Researcher: The target is a DUF86 domain-containing protein from Gammaproteobacteria, with this sequence: MTDRVLQAKAEALQRCLARIRATCPATAEALSRDIDAQDIVSVNLIRAVQLAVDMASHATVAEGVPPPTTMAESFDRLADAGRIEPDLARRLRSAVGFRNLAVHAYDRMDWAVVHALATTRLGDLEALARALLVPPTPRAPSRR

The starting nanobody, numbered sequentially rather than by an antibody scheme, is: EVQLVESGGGLVQAGGSLRLSCVASGIPLLSDFLAWYRQPPGNERDWVATIVGGRIDYADSVKGRFTVSRDNAKNTLYLQMNSLEPEDTATYYCWDFDENIWGQGTLVTVSS

A model of the two together, with the target as the first chain:
Amino acid sequence: MTDRVLQAKAEALQRCLARIRATCPATAEALSRDIDAQDIVSVNLIRAVQLAVDMASHATVAEGVPPPTTMAESFDRLADAGRIEPDLARRLRSAVGFRNLAVHAYDRMDWAVVHALATTRLGDLEALARALLVPPTPRAPSRR
Amino acid sequence: EVQLVESGGGLVQAGGSLRLSCVASGIPLLSDFLAWYRQPPGNERDWVATIVGGRIDYADSVKGRFTVSRDNAKNTLYLQMNSLEPEDTATYYCWDFDENIWGQGTLVTVSS
């Protein structure tokens, strides 16, 4: 069954990722010197992580799994339900940890970390979206 | 208990070399997102290098002199430091981003 809420969130997520890819400089040092790129990359990365959390939370309700108590817990619940691999859930939790730090301590942002996430971890967000747009397959809870 | 332990620091003369190691315990393998940072005496912690998967990035101040590598069989991250300068004097830390753990640090002192 097609889930239009998830489809809309996945499209918004792809737009955020496209903006990051179009703007992020080739090196962390270049990003640390480019205020405009910093703003575009950080805002869209924060938004992309939030969309992933929203998608995961929506999917846990649809799967009938217990509702999460934190933003990051949704990924663990999906891994337990066999919807995503445990390693992907762990990397998505790390992305939430970064998003929380960026929101609360943006004046001390580590642009080397932002650059690494923007250039190497966007695929994790895409993988989550792909996994959730496919109807669930029955599976035993994965081990951690 | 998950821990990172740095080693290989010490006193070295300018122009010399050291190799730092970061070994993980309590996890079967270091994550694919690792970094080296350093804290000069009395100063803030500075980024040195990042390795994510096969991609390695360096701070401009160490490019060409420092090399990061990893050995998955030994669950170890390395920092090879060549052409050391007194400005490289610092406590060096490794960081595993996905586990959000830091080592306790290893002191490198570069003398004239």
């Amino acid at each position: 069954m097609t889930d239009r809420v998830l489809q809309a969130k996945a499209e918004a997520l792809q737009r955020c990722l496209a903006r990051i890819r179009a703007t992020c400089p080739a090196t962390a040092e270049a990003l640390s010197r480019d205020i405009d790129a910093q703003d575009i990359v950080s805002v869209n990365l924060i938004r992309a992580v939030q969309l992933a959390v929203d998608m995961a939370s929506h999917a846990t309700v649809a799967e009938g799994v217990p509702p999460p108590t934190t933003m990051a817990e949704s990924f663990d619940r999906l891994a337990d339900a066999g919807r995503i691999e445990p390693d992907l859930a762990r990397r998505l939790r790390s992305a939430v940890g970064f998003r929380n730090l960026a929101v609360h301590a943006y004046d001390r942002m580590d642009w080397a970390v932002v650059h690494a996430l923007a250039t190497t971890r966007l695929g994790d967000l895409e993988a989550l979206a792909r996994a959730l747009l496919v109807p669930p397959t029955p599976r035993a809870p994965s081990r951690r | 208990e998950v821990q990172l332990v740095e080693s290989g620091g010490g006193l070295v003369q300018a122009g010399g070399s050291l190799r730092l190691s970061c070994v993980a315990s309590g996890i079967p393998l270091l994550s694919d997102f690792l970094a080296w940072y350093r804290q000069p005496p009395g100063n803030e912690r500075d980024w040195v290098a990042t390795i994510v998967g096969g991609r390695i990035d360096y701070a401009d101040s160490v490019k060409g002199r420092f090399t990061v590598s990893r050995d998955n069989a030994k669950n170890t991250l390395y920092l090879q430091m060549n052409s050391l300068e007194p400005e490289d004097t610092a406590t060096y830390y490794c960081w595993d981003f996905d586990e959000n753990i830091w080592g306790q640090g290893t002191l490198v002192t570069v003398s004239s």

How does it sit?

Modeller: All the structures and outcomes here are computed, not measured. The binder lies against a mostly helical surface. Its F33, W95 and F97 meet a hydrophobic patch around the target's V113 and L117. Beside that patch, the binder's D32 and D98 form salt bridges with the target's R121, and D98 also reaches R90 and S94. CDR2 lies near the target's T120 and A26. The framework takes part too: Y37 hydrogen-bonds to the target's D110, W47 rests on its A28 and A112, and D60 pairs with its R33, though close to the like-charged E29.

Each step changes the parent, meaning the best design so far.

Researcher: What does D32E do in CDR1, where the aspartate pairs with the target's R121?

Modeller: Computed binding goes down sharply, and the variant has no reliable pose. The charge is the same, so the extra methylene may misplace the carboxylate or disturb the loop. The starting design remains the parent.

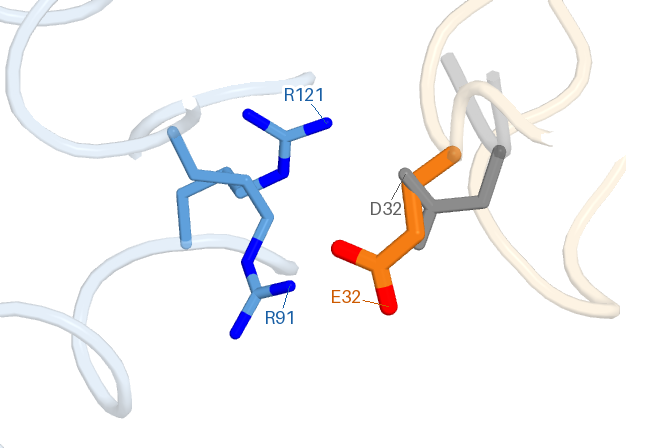
The binder's D32E near target R91 and R121, with the old side chain gray, the new one orange and target residues blue. Here and below, any dashes link polar atoms that lie close in one sampled model; the text goes by what most predictions agree on, which may be fewer bonds.

Researcher: V52 in CDR2 rests against the target's T120. How about V52Y?

Modeller: It is predicted to be very damaging, leaving the binder's placement uncertain. A bulky ring probably cannot fit where the compact valine meets the helix.

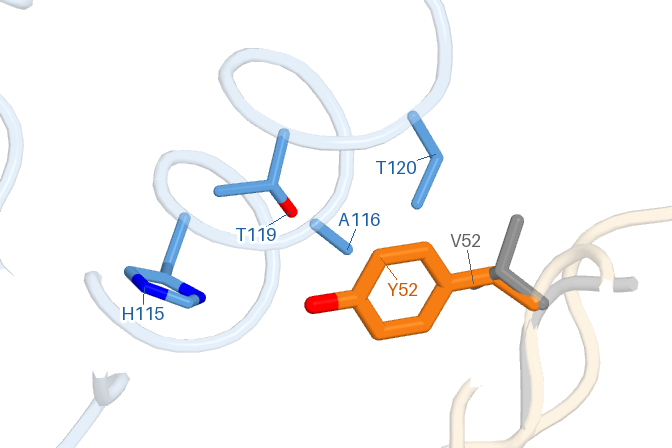
V52Y beside target H115, A116, T119 and T120.

Researcher: E99 in CDR3 only grazes the target's R90. What happens with E99N?

Modeller: The modelled interface improves, and this becomes the parent. N99 makes no lasting contact with the target, so the contacts don't explain the gain. Removing a negative charge next to the binder's D98 might help the loop settle.

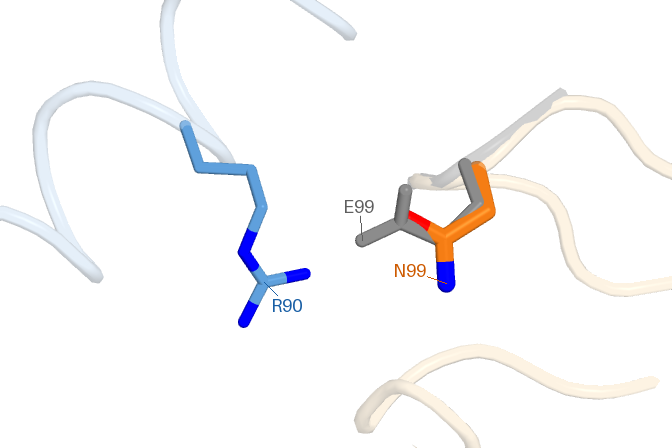
E99N with target R90.

Researcher: Take S31Y with F33Y, both in CDR1. S31 brushes the target's R90, while F33 lies against A116, L117 and R121.

Modeller: The modelled interaction gets much weaker, with no dependable pose. A hydroxyl at 33 could be costly to bury, or a ring at 31 could crowd the edge. This step can't separate the two.

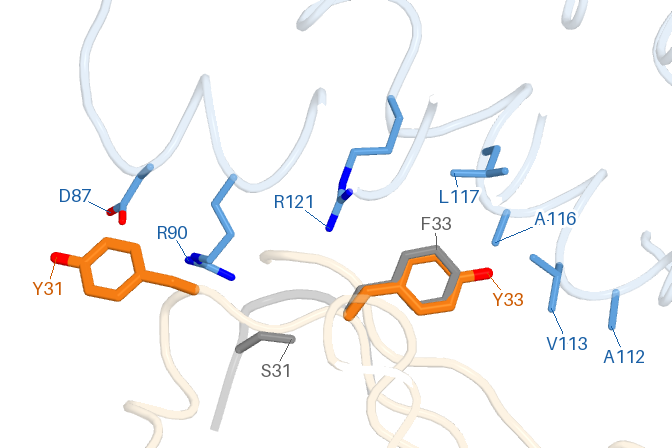
S31Y and F33Y with target residues including R90, A116, L117 and R121.

Researcher: And F97H with D98P in CDR3? F97 contacts the target's S94, V113 and L117. D98 pairs with R90 and R121 and hydrogen-bonds to S94.

Modeller: That variant is predicted to bind far more weakly, and its position is unresolved. Proline removes the carboxylate and constrains the backbone, which could be enough, but histidine's share is unknown from this pair.

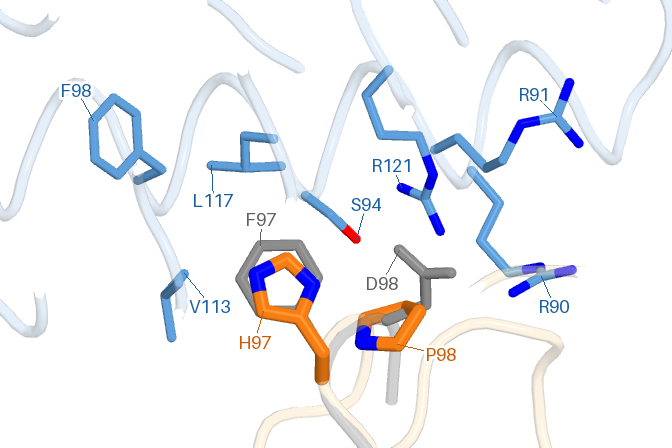
F97H and D98P among target R90, S94, V113, L117 and R121.

Researcher: What about R55N with D98S? R55 in CDR2 now lies along the target's T119 and T120, and D98 has the same partners.

Modeller: The modelled interface deteriorates badly, and no trustworthy pose emerges. Serine cannot form salt bridges, and asparagine has less reach than arginine. Either could matter, so both are dropped.

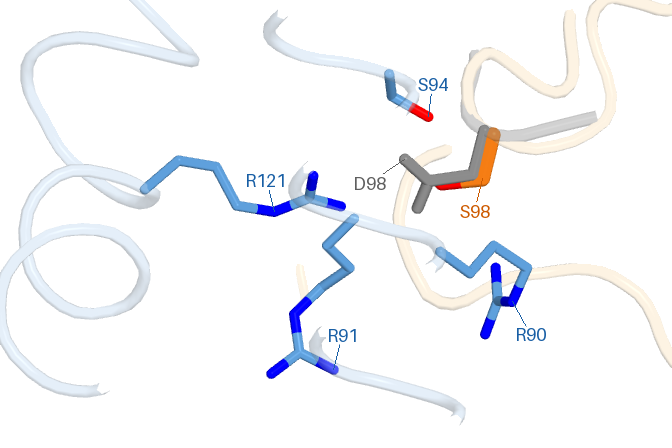
D98S near target R90, R91, S94 and R121.

Researcher: Back to S31, with its faint contact to the target's R90. How does S31E fare?

Modeller: Computed binding falls steeply. An acid near an arginine looks attractive, but the model can't place this variant with confidence, and the contacts offer no explanation. CDR1 may need a small residue here.

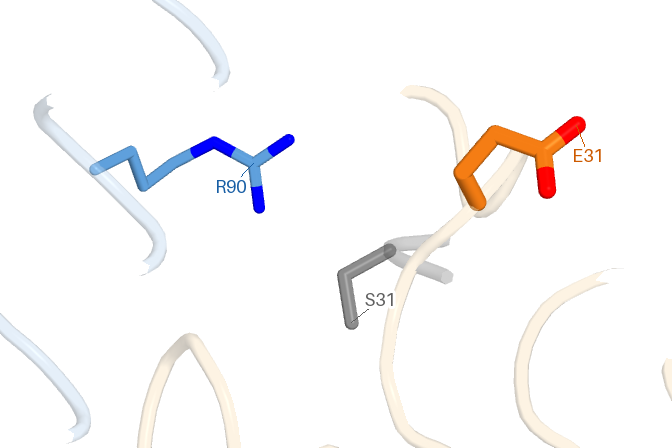
S31E with target R90.

Researcher: I56 in CDR2 has no consistent contact with the target. What does I56T do?

Modeller: It is predicted to be advantageous and joins E99N in the parent. T56 makes no steady contact either, but its neighbours gain hydrogen bonds: R55 to the target's T119, and D57 to the backbone of the target's A28. The effect is probably indirect, through how the loop sits.

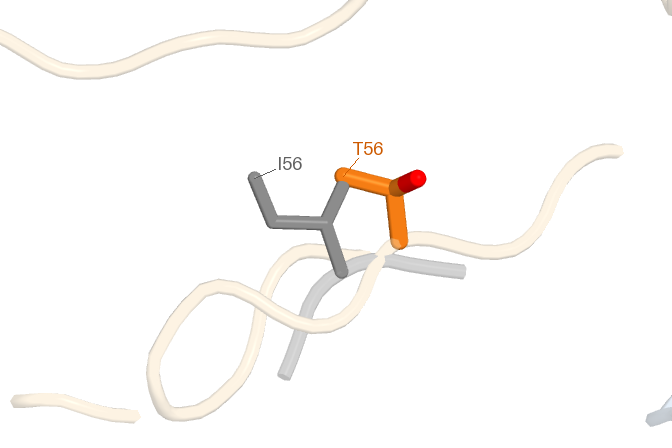
I56T, with no target residue close enough to be drawn.

Researcher: How about F33L, where the phenylalanine covers the target's A116, L117 and R121?

Modeller: The modelled interaction weakens greatly, and the pose becomes unreliable. Leucine is still hydrophobic, so the patch seems to need the size and flat face of the phenyl ring.

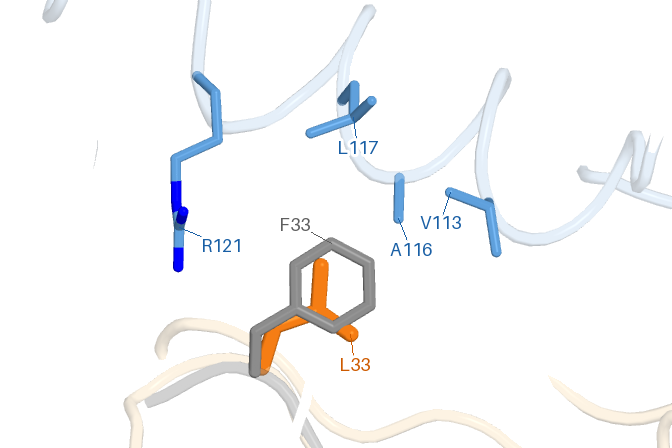
F33L facing target V113, A116, L117 and R121.

Researcher: And F97L? The binder's F97 sits against the target's S94, F98, V113 and L117.

Modeller: Computed binding goes down a long way. L97 only skims S94 and V113, losing the target's F98 and L117, and the binder's D57 loses its bond to A28. A branched side chain apparently fits this spot less well than a flat ring.

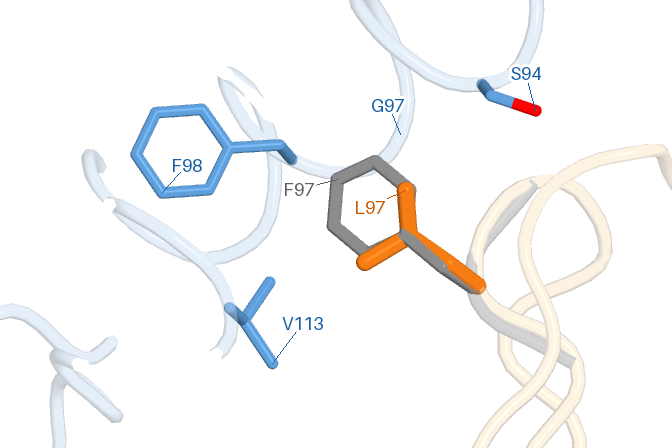
F97L beside target S94, G97, F98 and V113.

Researcher: What of D98S alone? In this parent, D98 pairs with the target's R121 and bonds to S94 through both side chain and backbone.

Modeller: It is predicted to be severely damaging, with no settled pose. Serine can hydrogen-bond, so what is missing is probably aspartate's charge and reach. That loss could also account for the earlier pairs that replaced D98.

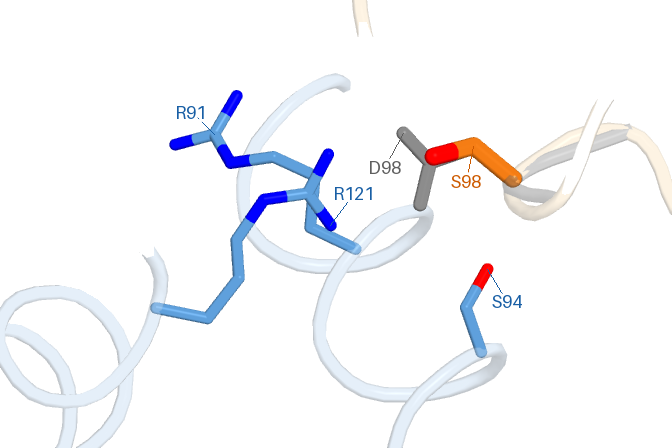
D98S with target R91, S94 and R121.

Researcher: Consider D32N with N99D. In this parent, D32 is only just in contact with the target's R121, and N99 with R90.

Modeller: The pair is predicted to bind much more weakly, and its placement is doubtful. Net charge is unchanged, so where the charge sits may matter. Restoring an acid at 99 could undo the earlier gain, but neither change is isolated.

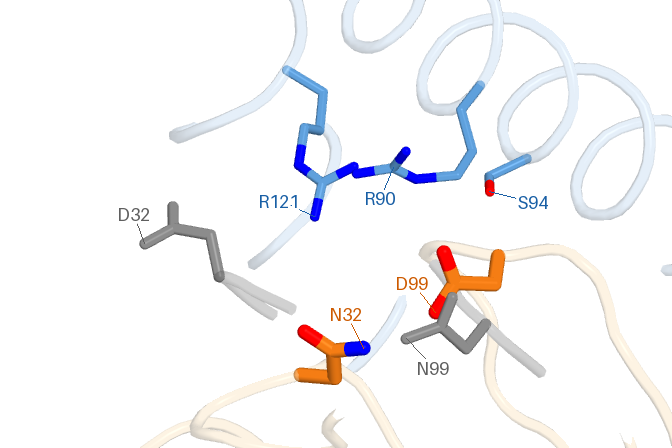
D32N and N99D near target R90, S94 and R121.

Researcher: What about Y58I with D98S? Y58 in CDR2 grazes the target's E29, and D98 holds S94 and R121.

Modeller: The modelled interface deteriorates heavily, without a credible pose. D98S does that by itself, so all this shows about Y58I is that it doesn't compensate.

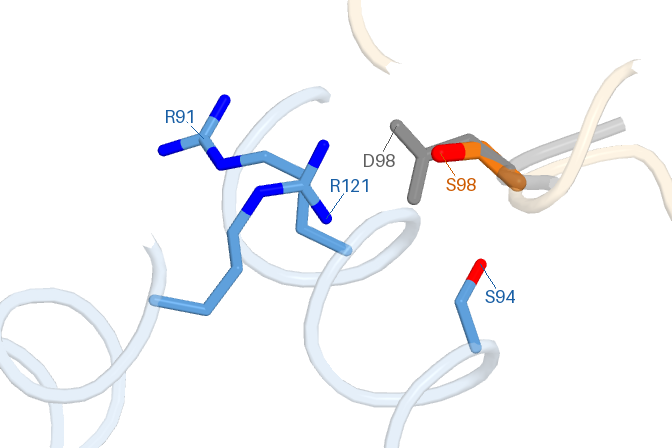
D98S alongside target R91, S94 and R121.

Researcher: How does R55Y with F97H fare? R55 hydrogen-bonds to the target's T119, and F97 contacts its S94, F98, V113 and L117.

Modeller: The modelled interaction gets much stronger, and both changes enter the parent. Y55 hydrogen-bonds to the target's H115 and lies across H115, A116, T119 and T120. H97 keeps a flat ring but trades the hydrophobic contacts for a hydrogen bond to S94. The binder's D57 gains contact with the target's T27, while D98 loses its backbone bond to S94. Tyrosine's broad cover of the helix is a plausible reason for the gain, though the credit belongs to the pair.

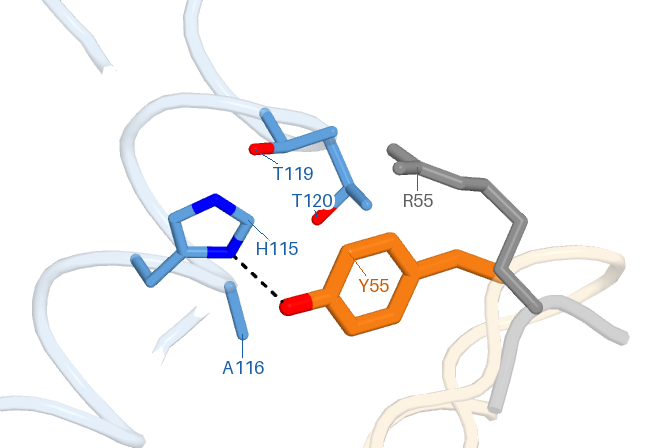
R55Y with target H115, A116, T119 and T120.

Researcher: What does Y55K do, given tyrosine's bond to the target's H115 and its contact with that helix?

Modeller: Computed binding goes down, so Y55 stays. K55 hydrogen-bonds to the target's T119 but loses the wider contact, and the binder's H97 loses its bond to S94. This suggests that the ring contributes something a flexible, positive side chain doesn't supply.

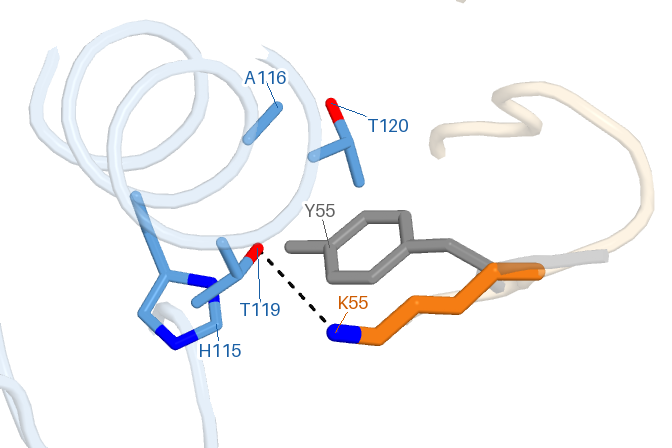
Y55K against target H115, A116, T119 and T120.

Researcher: And F33I? F33 now spans the target's V113, A116, L117 and R121.

Modeller: It is predicted to bind far more weakly, with no clear pose. Like leucine, isoleucine probably can't cover the surface that the ring does.

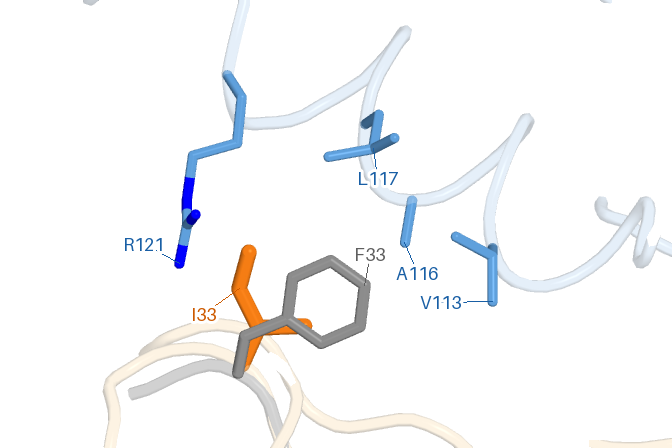
F33I facing target V113, A116, L117 and R121.

Researcher: What about V52Y with D57S? V52 rests on the target's T120, while D57 contacts T27 and bonds to the backbone of A28.

Modeller: The modelled interface deteriorates drastically, and the binder can't be placed reliably. V52Y alone did the same in the starting design, so crowding may be enough, and the effect of D57S stays unknown.

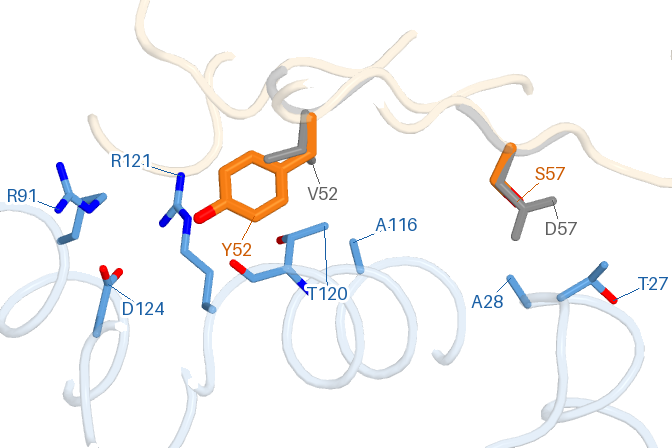
V52Y and D57S with target residues including T27, A28, A116 and T120.

Researcher: Which design is best overall?

Modeller: The one carrying R55Y, I56T, F97H and E99N. It has a confidently modelled interface and is predicted to bind far more tightly than the start. Its sequence is: EVQLVESGGGLVQAGGSLRLSCVASGIPLLSDFLAWYRQPPGNERDWVATIVGGYTDYADSVKGRFTVSRDNAKNTLYLQMNSLEPEDTATYYCWDHDNNIWGQGTLVTVSS

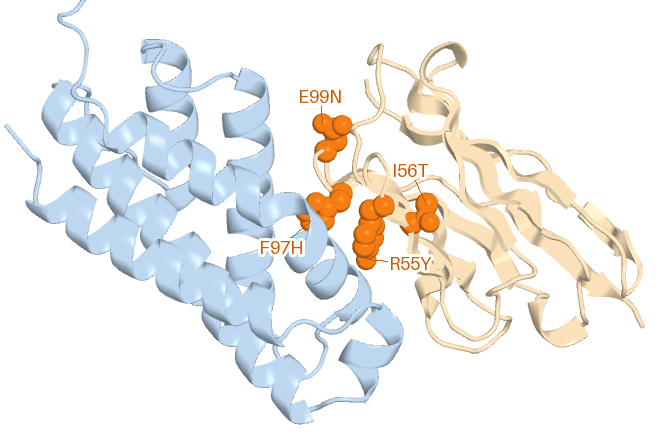
The whole final complex, with the target pale blue, the binder pale orange and side chains that differ from the start as orange spheres.

Researcher: So what does this target want from a binder?

Modeller: The predictions favor phenylalanine at binder position 33, over the target's V113, A116, L117 and R121, and aspartates at 32 and 98 facing R121, with D98 also reaching R90 and S94. In CDR2 they favor compact valine at 52 against T120 and tyrosine at 55 along the helix bearing H115. Position 97 seems to suit a flat ring, with histidine bonding to S94 when Y55 is present. Neutral, polar T56 and N99 appear to help indirectly. The binder's Y37, W47, D57, D60 and W95 also carry contacts, though none is changed on its own.

The predictions argue against leucine or isoleucine at 33, leucine at 97, tyrosine at 52, lysine at 55 and losing the acid at 98. They also disfavor glutamate at 31 or 32, even with the target's arginines nearby.